# Mutating a helical minibinder against a Mesorhizobium CBM-cenC protein

A valine is the landmark of this site. It sits on a strand of the target, a CBM-cenC domain-containing protein from Mesorhizobium sp., where the second and third helices of a 70-residue minibinder converge on it.

Target sequence: MRAALRTVLFSRGFGPELITNGTFDTDLTGWTDSDTGTGESTWSAGAMRLVGVDASNRARRSQVKTLVSGRTYRITFDYVASSGAASIAVGTAVGSASMVSISGPLGIGFFVASQTSVTITAMTGSGGGDVTFDNITLKEQL

Starting binder: QSEEEIFEEYMKEIKENKGLSIDELNKVLQKFYDEMAKEFEKKGKFDKESLEEFKEMMEQLIQAWREAQQ

The two are predicted to dock like this:
Amino acid sequence: MRAALRTVLFSRGFGPELITNGTFDTDLTGWTDSDTGTGESTWSAGAMRLVGVDASNRARRSQVKTLVSGRTYRITFDYVASSGAASIAVGTAVGSASMVSISGPLGIGFFVASQTSVTITAMTGSGGGDVTFDNITLKEQL
Amino acid sequence: QSEEEIFEEYMKEIKENKGLSIDELNKVLQKFYDEMAKEFEKKGKFDKESLEEFKEMMEQLIQAWREAQQ
């Protein structure tokens, strides 16, 4: 029971959905293919599937969002790994995690935007992986 | 609990380091995130109650930073 340490709960709303095509109903439109080497990022059964081998052969998909510097944002997603691991990186360029690196299994992360142009990258880890992402959201925490 | 102790350490760090830039804040939050992720992986499960508590902790850490900015 943790309620006693958090007697004042900051119940805040969220802004609108900011991710383009986070549900992957039909394709990966809106997510730039940034695979390296033999990495493969594909649409599979209503999800984004990433298959990477190692640090030089990563599956990666990204999109750039215009956010407000100084505001707080939350990312959530569904994640399944058949092997290895992947993450969502938030930063200044494809693959940059300068604002946050969000563990796939945890499926949630927060960051404060440090600039207006923010790149969100879903990518396999340096040890490779075969994973799916689905229902990716990005919302401002109000 | 171990999660509670991690949270208290990072809350203290934010409150004691007034004037953190956004980049510095995000680095502190990343360290907290990584420690919490290790604890969740050690348990082998990511249950709903634990994730909700994690969310509340993150919100409170960020709020403490905002209050330190005055």
């Amino acid at each position: 029971m943790r309620a006693a340490l958090r007697t004042v709960l900051f119940s805040r709303g969220f802004g609108p959905e900011l991710i383009t095509n986070g549900t992957f109903d039909t394709d990966l439109t809106g997510w730039t293919d940034s695979d390296t080497g033999t990495g493969e990022s594909t649409w599979s059964a209503g999800a984004m599937r990433l298959v990477g081998v190692d640090a030089s052969n990563r599956a990666r998909r990204s999109q750039v969002k215009t956010l407000v510097s100084g505001r707080t944002y939350r990312i959530t997603f569904d994640y399944v790994a058949s092997s290895g691991a992947a993450s969502i990186a938030v930063g200044t360029a494809v693959g940059s995690a300068s604002m946050v690196s969000i563990s796939g299994p945890l499926g949630i992360g927060f960051f404060v935007a440090s600039q207006t142009s923010v790149t969100i990258t879903a990518m396999t880890g340096s040890g490779g992986g075969d994973v799916t992402f689905d229902n990716i959201t990005l919302k401002e925490q109000l | 609990q171990s999660e509670e102790e991690i949270f208290e350490e990072y809350m203290k760090e934010i409150k004691e380091n007034k004037g953190l830039s956004i980049d510095e804040l995000n680095k502190v939050l990343q360290k907290f995130y990584d420690e919490m992720a290790k604890e969740f992986e050690k348990k082998g499960k990511f249950d709903k109650e634990s994730l909700e508590e994690f969310k509340e902790m993150m919100e409170q850490l960020i709020q403490a930073w905002r209050e330190a900015q005055q």

Every structure and outcome here comes from computational prediction and assessment of the interface, not from measurement. Each variant is made from, and compared with, the incumbent, meaning the best design so far. All mutations are in the binder.

In the starting model, binder helices 2 and 3 cover a nonpolar stretch of the target running from that valine, V112, past F110 and I108 to L106. Helix 1 lies near the target's N-terminus.

## W65R

W65R, in helix 3, is a far poorer predicted binder. The tryptophan rests against target V112, whereas the arginine variant cannot be placed reliably on the target. A flexible, charged side chain is probably a bad substitute for a broad ring covering a nonpolar surface.

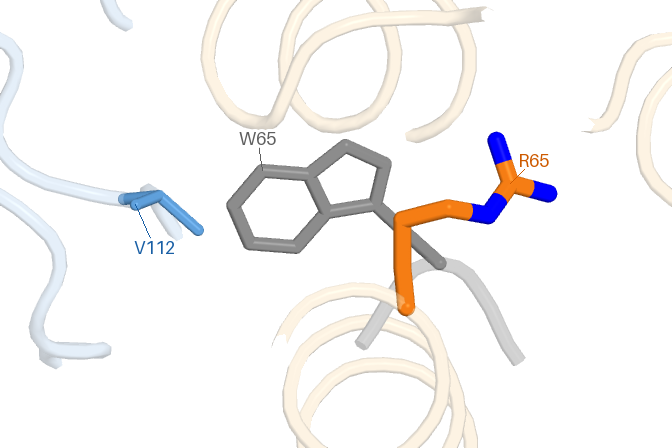
W65R near target V112, with the variant laid onto the earlier pose, the old side chain in gray, the new one in orange and the target in blue. Here and below, any dashes link polar atoms that lie close in one sampled model; the discussion ignores those that don't recur across predictions.

## E53D

With E53D, the design is a comparable predicted binder, and E53 stays. This helix 3 glutamate only grazes target R6, while the shorter aspartate lies against target R2. Either keeps a negative charge near the arginines, which may be why length matters little.

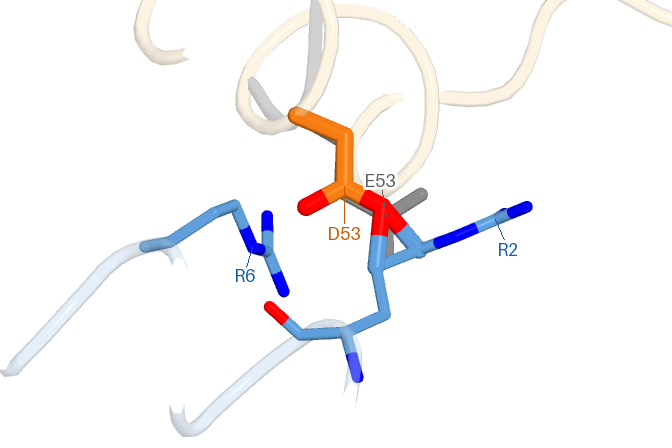
E53D with target R2 and R6.

## Q60P

Q60P gives a much poorer predicted binder. The glutamine makes only glancing contact with target F10, yet the variant has no dependable bound arrangement. Proline lacks the backbone NH needed for helical hydrogen bonding, so it likely distorts helix 3, which carries much of the interface.

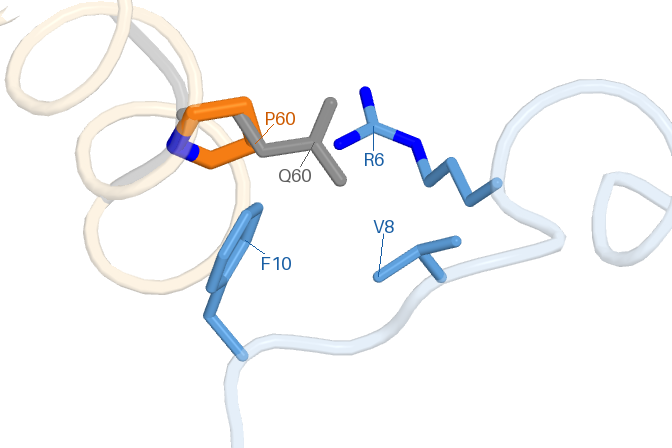
Q60P overlaid on the earlier pose, with target R6, V8 and F10.

## N26V

The N26V variant, in helix 2, is a far poorer predicted binder. Asparagine sits against target M99 and hydrogen-bonds to the backbone of target V112. With valine, no trustworthy pose emerges. Its side chain cannot make that bond, and may leave a polar backbone group covered without a partner.

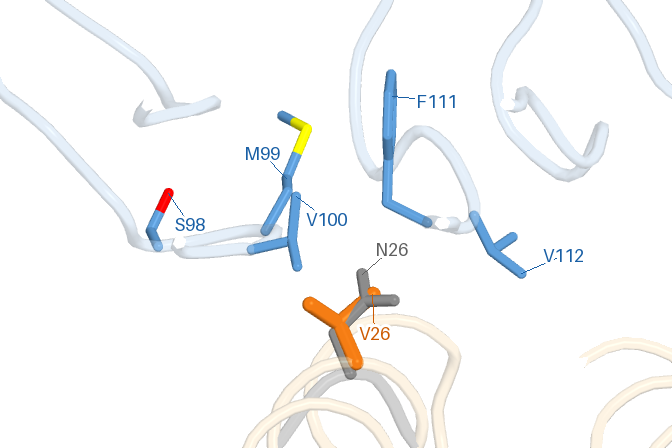
N26V overlaid on the earlier pose, with target residues including M99, F111 and V112.

## A37E

A37E makes a better predicted binder and becomes the incumbent. From helix 2, alanine scarcely reaches target L106. Glutamate lies against both L106 and S103 and hydrogen-bonds to the serine, while binder E59 gains contact with target F110. The gain could come from the longer reach, the new bond or both.

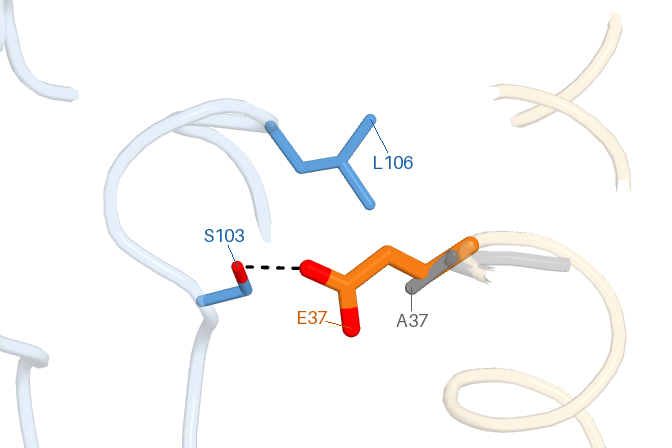
A37E with target S103 and L106.

## L25F

L25F is neither a better nor a poorer predicted binder, so leucine stays. Both side chains meet target V112 from helix 2. Elsewhere, binder L29 picks up target F110 and binder E59 loses target Q141. There seems to be room for a larger hydrophobe here, but no reward for it.

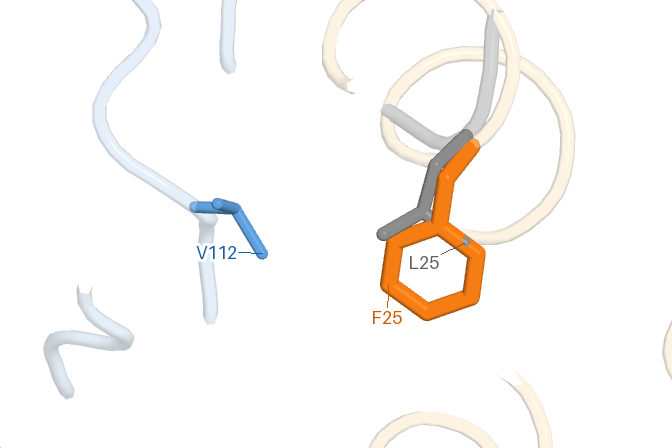
L25F with target V112.

## I22W

I22W yields a much poorer predicted binder. Isoleucine, near the start of helix 2, nestles against target V112 and S114, but the tryptophan variant has no convincing placement. The ring is probably too bulky for that space.

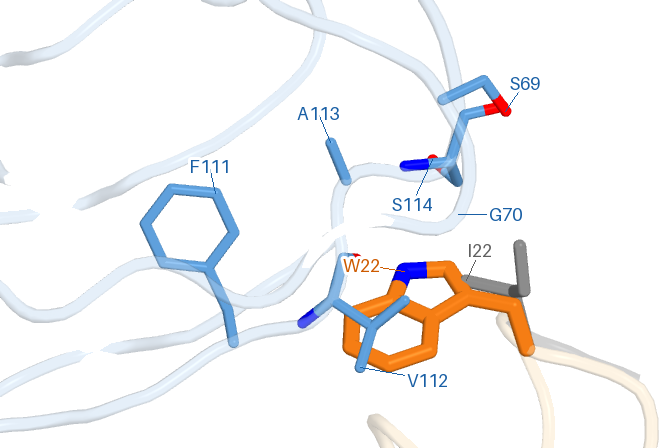
I22W overlaid on the earlier pose, with target residues including G70, V112 and S114.

## E4K

Reversing a helix 1 charge with E4K leaves a similar predicted binder, and the mutation is not kept. E4 forms a salt bridge with target R2 in the starting model but only brushes it in the incumbent. Lysine finds no lasting partner, and binder Q60 loses contact with target L5. The charge pairing appears dispensable.

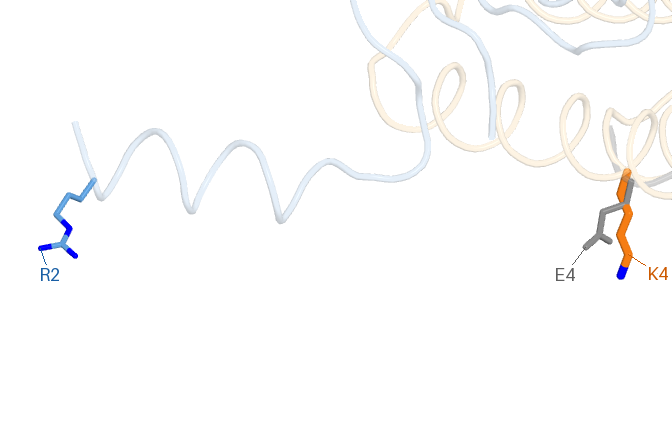
E4K with target R2.

## K55L

K55L, in helix 3, is a far poorer predicted binder. Lysine lies across target I108 and F110 with its charge close to target R74, so on paper leucine should relieve a repulsion. Leucine keeps both nonpolar contacts, and binder Y33 loses its contact with target S103. These changes do not explain so large a drop.

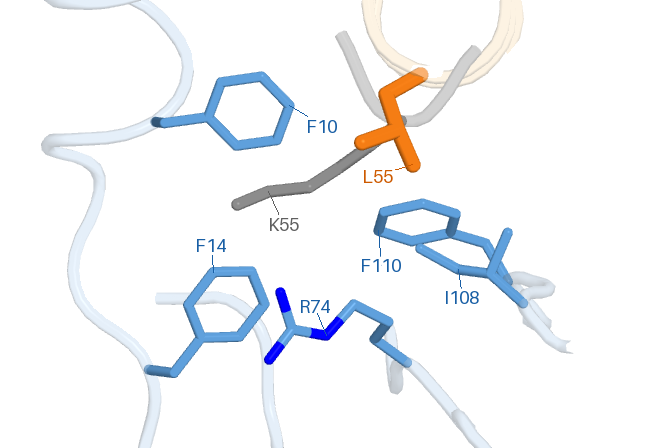
K55L with target residues including R74, I108 and F110.

## F7Y

Adding a hydroxyl through F7Y gives an essentially unchanged predicted binder, so F7 remains. This helix 1 phenylalanine just skims target M1, and tyrosine has no consistent contact. The position seems peripheral to the interface.

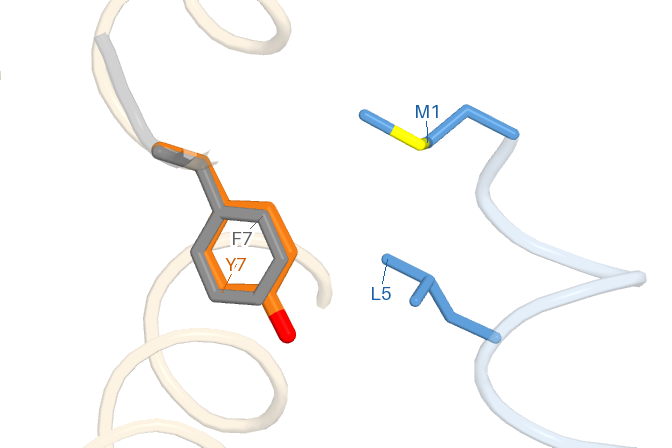
F7Y with target M1 and L5.

## I22V

I22V produces a poorer predicted binder. Valine still meets target V112 but trades S114 for F110, while binder F54 loses target I108 and binder E59 loses target Q141. Removing a single carbon may shift how the whole binder sits. Taken with the tryptophan result, this suggests a narrow size preference.

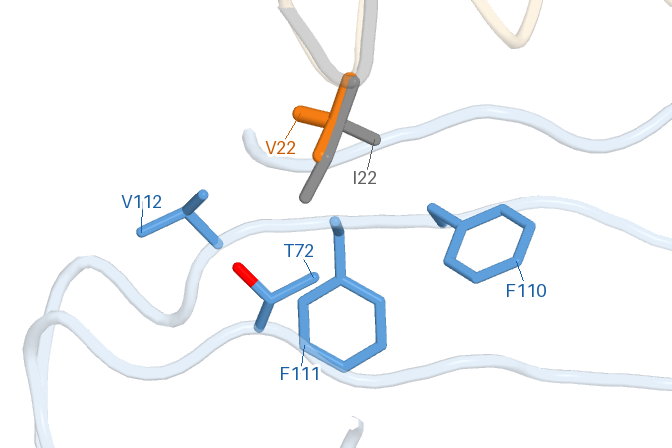
I22V with the old binder laid onto the new pose, showing target T72, F110, F111 and V112.

## F46Y

The F46Y variant is about as good a predicted binder as the incumbent, which stays. From the loop between helices 2 and 3, either ring leans on target P105 and L106. Binder E37 loses its hydrogen bond to target S103 at no evident cost, a hint that the bond is not essential.

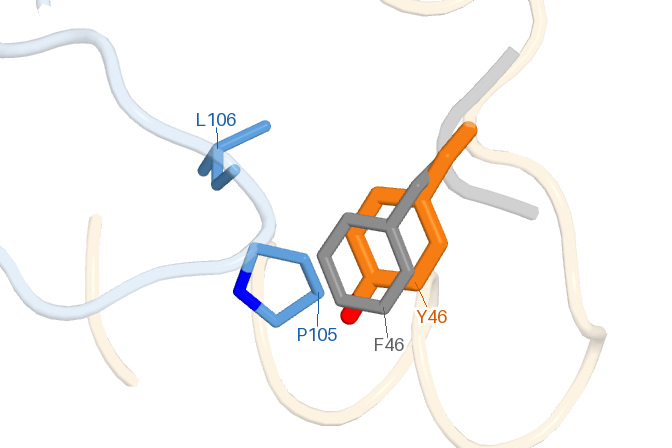
F46Y with target P105 and L106.

## Q60M

Q60M gives an equivalent predicted binder and is not carried forward. In the incumbent, glutamine touches target L5 and L9, while methionine keeps only L5. Methionine suits a helix, so its tolerance supports the idea that proline's problem here is the backbone.

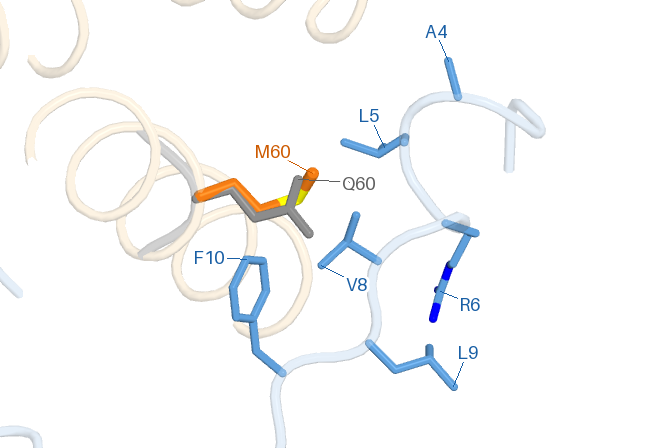
Q60M with target residues including L5, L9 and F10.

## E37I

With E37I, the result is a comparable predicted binder, and glutamate stays. Isoleucine holds on to target L106 but gives up both the contact and the hydrogen bond with target S103. The advantage over alanine may therefore owe more to a larger side chain than to charge or hydrogen bonding.

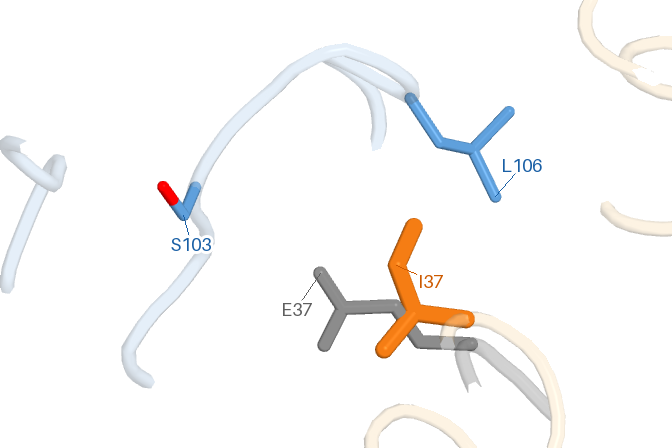
E37I with target S103 and L106.

## Y33I

Y33I is a better predicted binder, and it joins A37E in the new incumbent. Tyrosine, in the middle of helix 2, spreads over target I102, S103 and L106 and hydrogen-bonds to the S103 backbone. Isoleucine touches only I102, while binder E59 gains a hydrogen bond to target Q141. A compact hydrophobe may let the helices settle more comfortably, even though it reaches less of the target itself.

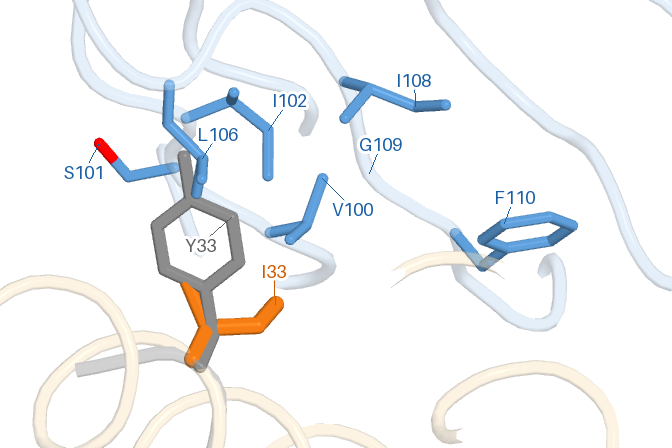
Y33I with target residues including I102, L106 and I108.

## E3W

E3W, in helix 1, results in a much poorer predicted binder. Neither side chain engages the target consistently, but contacts shift elsewhere. Binder E37 swaps its hydrogen bond to target S103 for contact with L106, and binder F40 replaces F46 against target P105. The effect may be indirect, and the contacts do not account for its size.

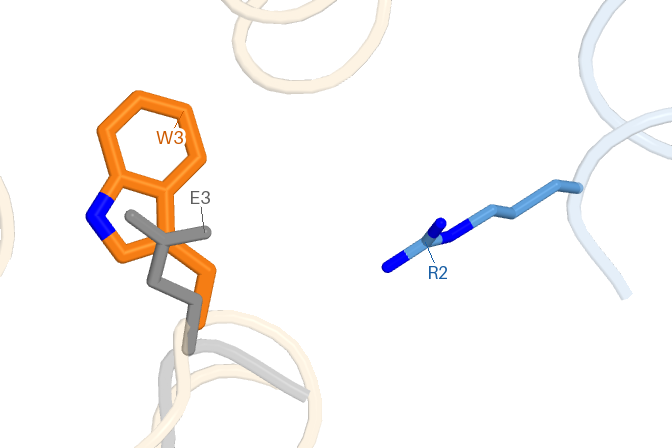
E3W with target R2.

## E4Q

E4Q leaves a similar predicted binder, so the incumbent stands. Glutamate now rests against target M1 and R2, whereas glutamine makes no persistent contact. As with lysine, giving up the acid and its contacts seems to cost little.

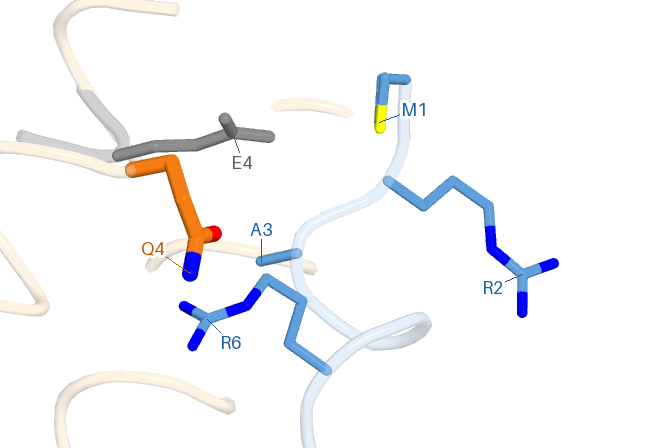
E4Q with target M1, R2, A3 and R6.

## E4W

The E4W variant is a far poorer predicted binder. Tryptophan loses target M1 and R2, but so does glutamine, so that alone is not the reason. Binder E37 again trades its bond to target S103 for contact with L106, and binder E59 loses target F110. Since lysine and glutamine are tolerated, a bulky aromatic may disturb helix 1 or its placement.

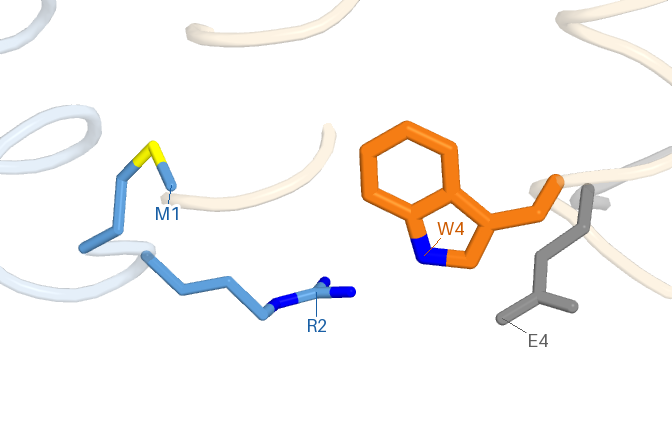
E4W with target M1 and R2.

## The design with Y33I and A37E

The best design overall carries Y33I and A37E. It is a better predicted binder than the start, and its interface is modelled with confidence.

Final binder: QSEEEIFEEYMKEIKENKGLSIDELNKVLQKFIDEMEKEFEKKGKFDKESLEEFKEMMEQLIQAWREAQQ

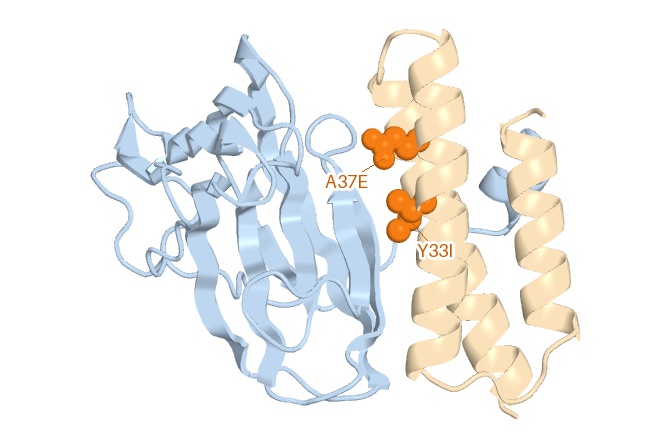
The whole final complex, with the target in pale blue, the binder in pale orange and the Y33I and A37E side chains as orange spheres.

## What this target wants from a binder

The predictions favor nonpolar cover from helices 2 and 3 and the loop between them. Binder I22, L25 and W65 surround target V112, M58 covers target F110, and F40, F46 and F54 gather around target L106. Isoleucine is the best of the residues tried at 22, and tryptophan is worth keeping at 65. Position 25 accepts leucine or phenylalanine, and 46 accepts phenylalanine or tyrosine. Isoleucine is preferred to tyrosine at 33, while 37 appears to want more reach than alanine, from either glutamate or isoleucine.

Among polar residues, the predictions favor keeping binder N26, with its bond to the target backbone, and K55, despite nearby target R74. Binder Q30, E59, Q63 and R66 also form modelled hydrogen bonds, though no variant tests them.

The changes to avoid are proline within helix 3, arginine at 65, valine at 26, leucine at 55, valine or tryptophan at 22, and tryptophan at 3 or 4, even though those last positions lie at the fringe of the interface.